User: The target is ATP synthase subunit delta from a Bacteroidales bacterium: MNSTIISSRYARSLMDLAIEQNSLEKIGSDMSLIKKVCGENMILNAIMRNPNINIGSKKNIVRDLFGKEVDKLTLDFIILLIEKRRIVYLKEIANEFKNLYNIQKGIKVATIYVARSIENNAKDRIIHLLEKEFSCKIELIEKIDTSVIGGFKIVIDDKIYDASISKQLQQLKKSFAKNLYEKGF

The starting binder is a nanobody, numbered sequentially along its chain: QVQLQESGGGLVQAGGSLRLSCAKSGRTSGITGMGWFRQAPGKEREFVAAIHLSLGVTNYADSVKGRFTILRDKGMNTAYLQMNSLEPEDTAVYYCAAGSSFLARHWEKSFWGQGTQVTVSS

Where does it sit?

Expert: Mainly through CDR2 and CDR3, on a largely helical surface where the target's hydrophobic V37 and L65 lie among polar K36, E40, N41, D64, K68 and E69. All structures and binding effects here are computed predictions, with no experiments behind them. Each mutant is compared with the parent, the best design so far, and edits are always in the binder.

User: What do F102S and L103G do in CDR3?

Expert: F102 packs on the target's V37 and L65, and L103 on its L33 and E69. The pair is predicted to destabilize the complex greatly. No reliable pose remains, perhaps because so much hydrophobic surface goes at once.

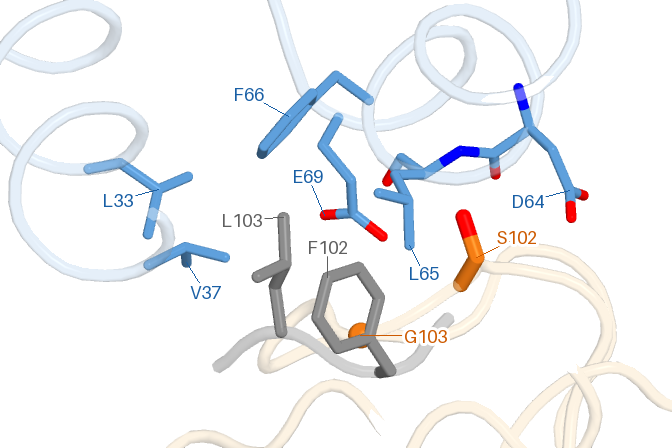
F102S and L103G overlaid on the parent's pose near target V37 and L65, with old side chains gray, new ones orange and target residues blue. The close-ups each come from a single predicted structure, whose polar contacts are dashed; the discussion ignores those that don't recur across predictions.

User: And V57L with L103R?

Expert: V57, in CDR2, rests against target N41 and L65, while L103 meets L33 and E69. A large destabilization is predicted, with no dependable placement. Leucine may crowd its spot, or arginine may bring charge onto a greasy surface.

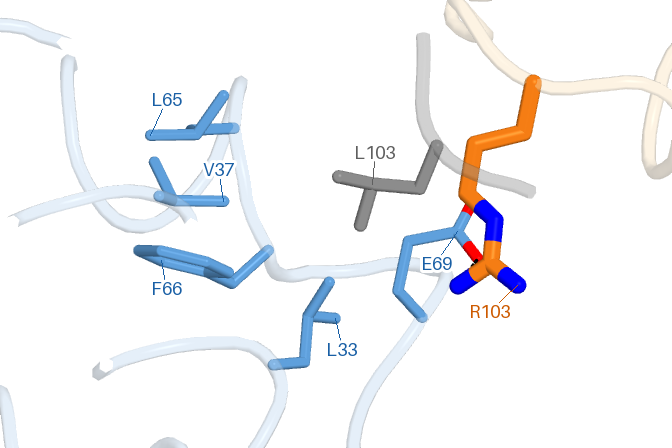
L103R near target L33, V37 and E69.

User: What about N59Q and F102I?

Expert: N59 hydrogen-bonds to target K36, and F102 covers V37 and L65. Predicted stability is essentially unchanged, so the parent stays. Q59 only grazes the target and I102 has no lasting contact, but binder H106 gains hydrogen bonds to E69 and the K68 backbone, possibly compensating. The aromatic ring seems dispensable.

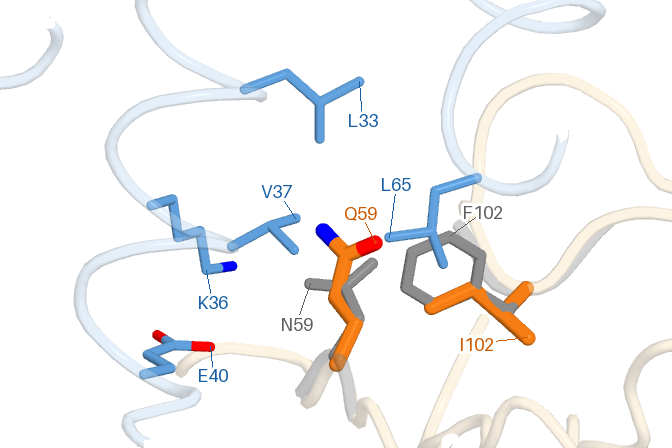
N59Q and F102I with target K36, V37 and L65.

User: S101Y with L103T?

Expert: S101 hydrogen-bonds to target E69, which L103 also touches. These edits are predicted to destabilize the complex severely, leaving the pose uncertain. Tyrosine's bulk or the loss of leucine could be responsible.

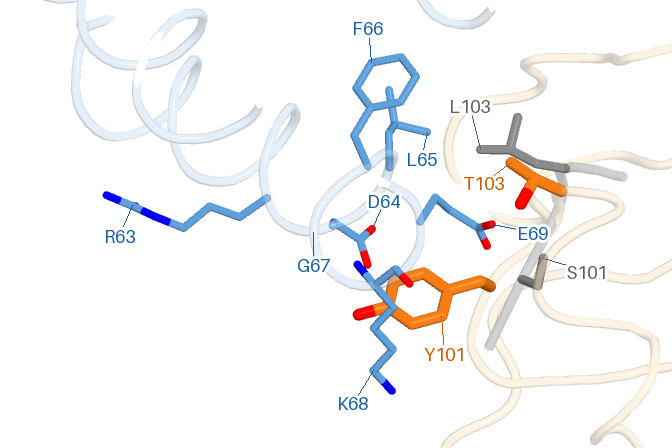
S101Y and L103T on the parent's pose, near target K68 and E69.

User: How do H52W and R105E fare?

Expert: H52, in CDR2, hydrogen-bonds to target D64 and packs on L65. R105 lies near K26, forms a salt bridge with D30, and hydrogen-bonds to S29 and the E69 backbone. The mutant is predicted to destabilize the complex. W52 packs on D64 and L65 without the hydrogen bond, and E105 merely brushes E69. Losing those polar links is the likely cost.

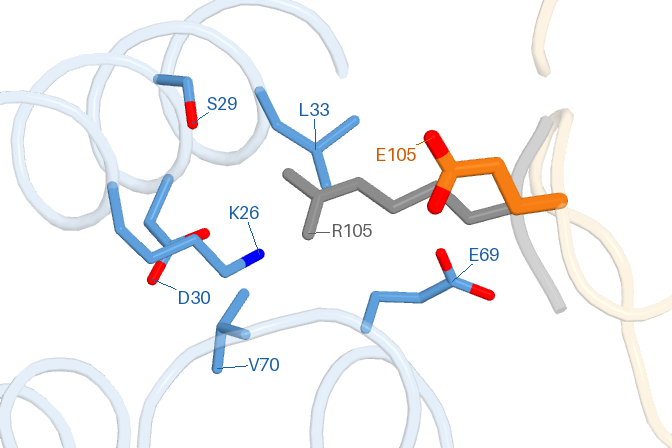
R105E near target S29, D30 and E69.

User: Suppose V57Y and R105F?

Expert: V57 touches target N41 and L65, and R105 holds S29, D30 and E69. The prediction is a sharply destabilized complex with no trustworthy pose. Phenylalanine cannot form a salt bridge, and tyrosine may not fit valine's space.

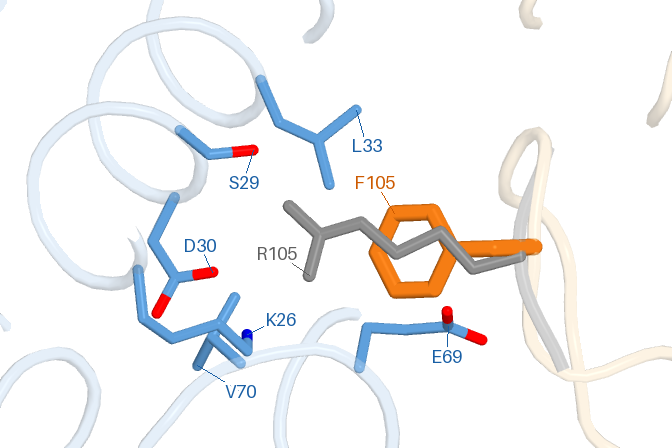
R105F on the parent's pose, near target S29 and D30.

User: What about S54K and F102E?

Expert: S54, in CDR2, has no regular contact, and F102 sits on target V37 and L65. Together the edits are predicted to stabilize the complex, making this the parent. K54 stays unengaged and E102 lies near the like-charged E69, which explains no gain. However, the backbones of binder L103 and R105 now hydrogen-bond to E69, and L103 shifts from L33 onto V37 and L65. The loop may settle better, although S101 loses its bond to E69.

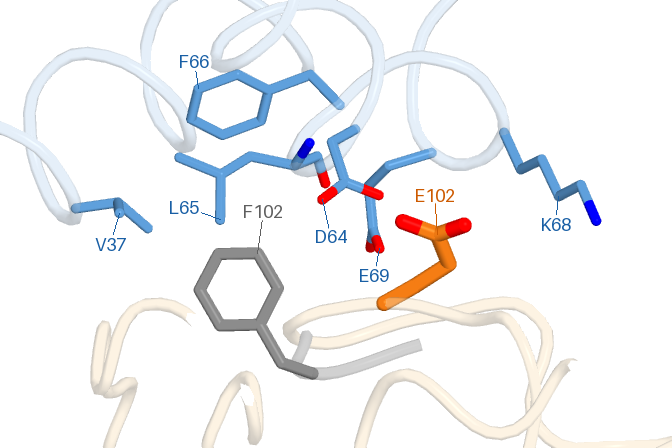
F102E among target V37, L65 and E69.

User: From there, N59G and R105N?

Expert: N59 bonds to target K36 and packs on V37, while R105 engages S29, D30, L33 and E69. This is predicted to destabilize the complex heavily. No credible pose emerges, plausibly because the shorter residues give up polar links in both loops.

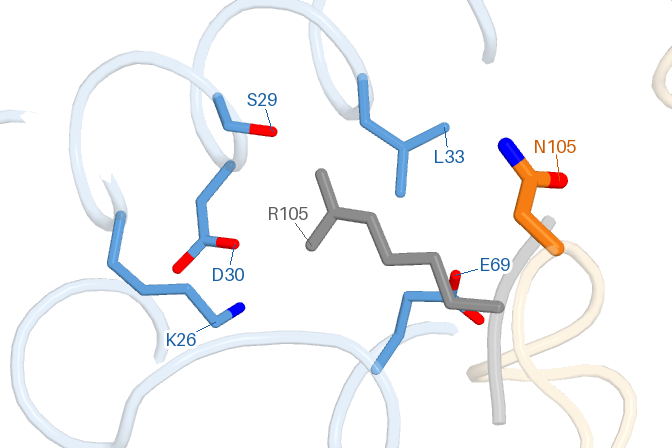
R105N on the parent's pose, near target D30 and E69.

User: L55Y with L103T?

Expert: L55, in CDR2, touches target L65. L103 packs on V37 and L65, its backbone bonding to E69. Destabilization is predicted. Y55 packs on I61, D64 and L65 and bonds to D64, while binder H52 loses its own D64 bond and S100 its bond to K68. T103 moves to L33 and E69, bonding to the latter. The new contacts apparently cannot replace the old ones.

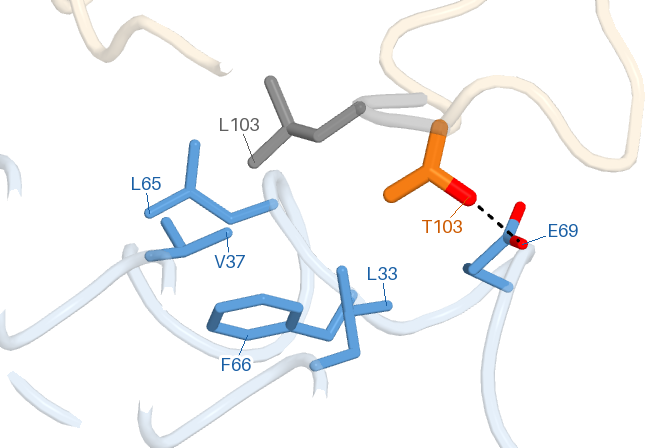
L103T near target L33, V37, L65 and E69.

User: And T32N with E102P?

Expert: T32, in CDR1, skims target D64, and E102 sits close to E69. This mutant is predicted to stabilize the complex and becomes the parent. N32 and P102 touch the target only lightly. Binder S101 regains its E69 bond, though S100 lets go of K68 and L55 of L65. Proline may help by removing charge repulsion and stiffening the loop, but its share cannot be separated from N32's.

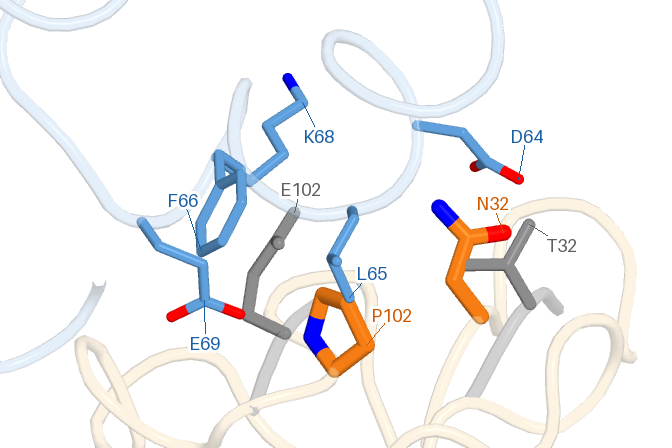
T32N and E102P near target D64, L65 and E69.

User: What happens with V57P and L103Y?

Expert: V57 lies on target N41 and L65, and L103 now reaches V37, L65, F66 and E69. A major predicted destabilization follows, with no convincing pose. Proline could distort CDR2, and tyrosine could overfill leucine's place.

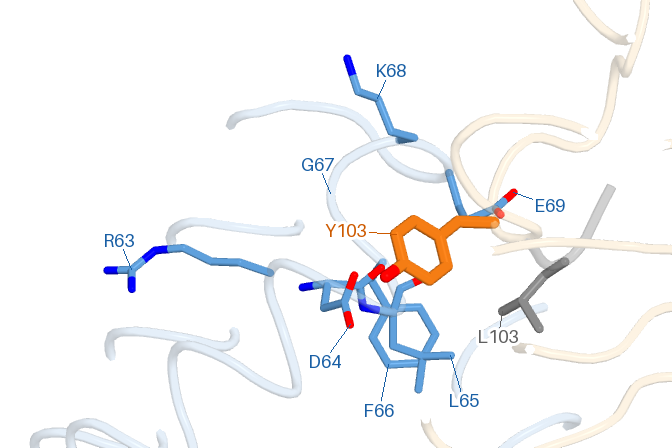
L103Y on the parent's pose, near target L65 and F66.

User: S101P and A104H, both in CDR3?

Expert: S101 bonds to target E69, which A104 hardly touches. The edits are predicted to destabilize the complex. P101 packs on K68 and H104 bonds to E69, but binder L103 loses its backbone bond there. Adjacent prolines may constrain the loop unfavorably.

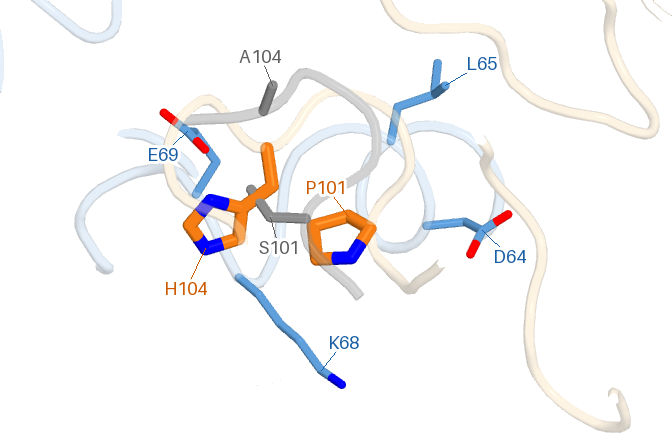
S101P and A104H near target K68 and E69.

User: How about T58A and S100R?

Expert: T58, in CDR2, bonds to target N41 through both backbone and side chain, while S100 just grazes K68. The complex is predicted to be destabilized. A58 keeps only the backbone bond, and R100 finds no stable partner. The missing hydroxyl may matter, as may a positive charge near K68.

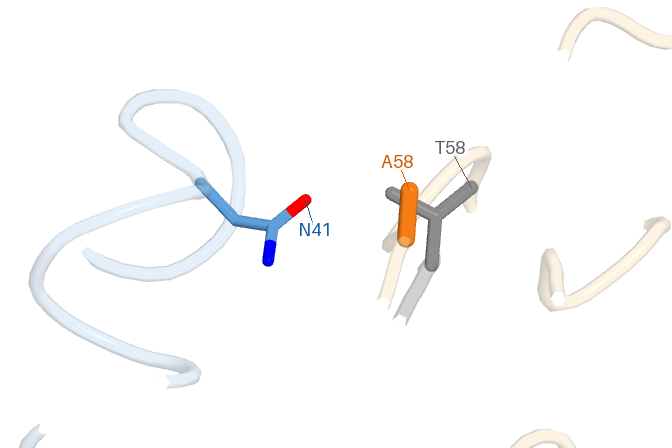
T58A beside target N41.

User: L55S with S110A?

Expert: L55 now packs on target I61, and S110, in CDR3, makes no consistent contact. Stabilization is predicted, so this becomes the parent. S55 still meets I61, and A110 remains unengaged. Binder N32 gains packing on D64, H52 on I61 and V57 on L44, while N59 and Y60 lose their bonds to K36, and S101 its bond to E69. A smaller residue at 55 may let CDR2 nestle closer, though neither edit appears alone.

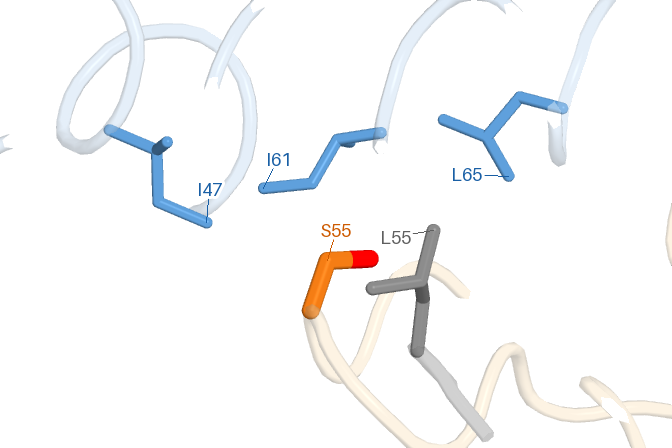
L55S near target I47, I61 and L65.

User: And V57W with S100D?

Expert: V57 packs on target N41, L44 and L65, and S100 again bonds to K68. The pair is predicted to destabilize the complex drastically, with no well-defined pose. Aspartate could in principle suit K68, so oversized tryptophan is the likelier cause.

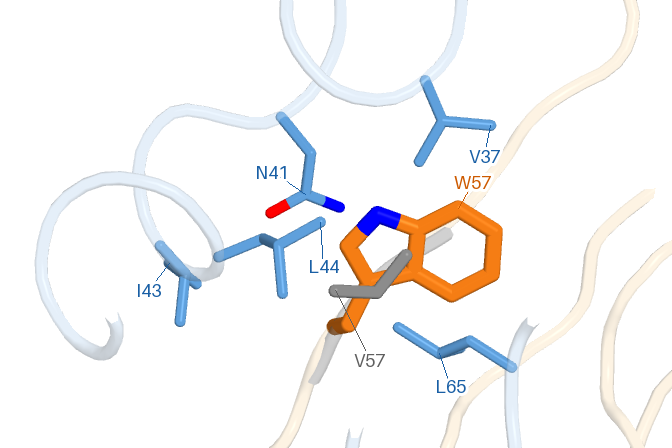
V57W near target N41, L44 and L65.

User: What about V57D and L103R?

Expert: V57 covers target N41, L44 and L65, and L103 covers V37, L65 and F66. Again, strong destabilization is predicted, and the pose is unresolved. Burying charges against these mostly hydrophobic surfaces is probably costly.

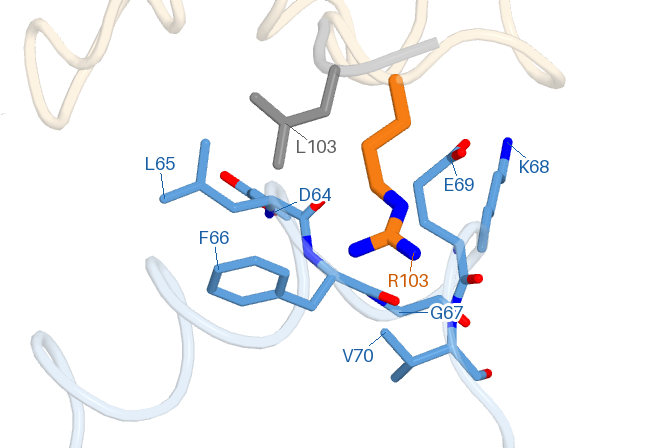
L103R on the parent's pose, near target L65 and F66.

User: Which design comes out best?

Expert: The one carrying T32N, S54K, L55S, F102P and S110A. It has a confidently modelled interface and is predicted to form a far more stable complex than the start.

Its sequence is: QVQLQESGGGLVQAGGSLRLSCAKSGRTSGINGMGWFRQAPGKEREFVAAIHLKSGVTNYADSVKGRFTILRDKGMNTAYLQMNSLEPEDTAVYYCAAGSSPLARHWEKAFWGQGTQVTVSS

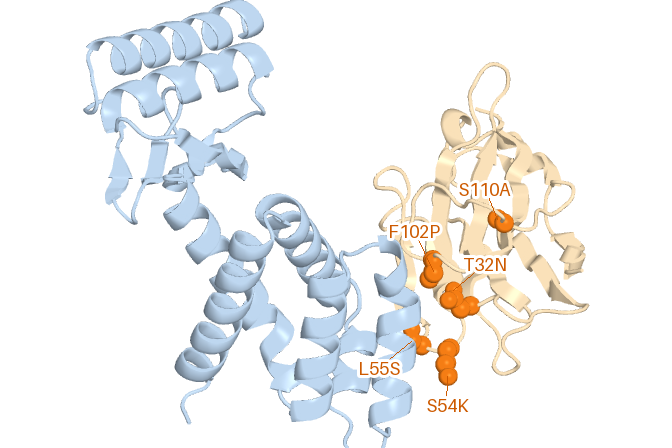
The final complex, with the target pale blue, the binder pale orange and side chains differing from the start as orange spheres.

User: So what does this target want from a binder?

Expert: The predictions favor modest aliphatic side chains around the target's L65: binder V57, which also meets N41 and L44, and L103, which also meets V37 and F66. Every mutant changing either fares worse, though always alongside another edit.

Around that core, they favor polar partners: binder H52 for target D64, T58 for N41, S100 for K68, and framework K65 for E40. Binder N32 rests on D64, a small residue suits 55 beside I61, and proline suits 102. R105 is not among the final design's main contacts, but all mutants replacing it lose ground, so keeping it is prudent.

The predictions disfavor bulk, charge or proline at 57, replacing leucine at 103, and giving up the hydrogen bonds from binder 52 and 58.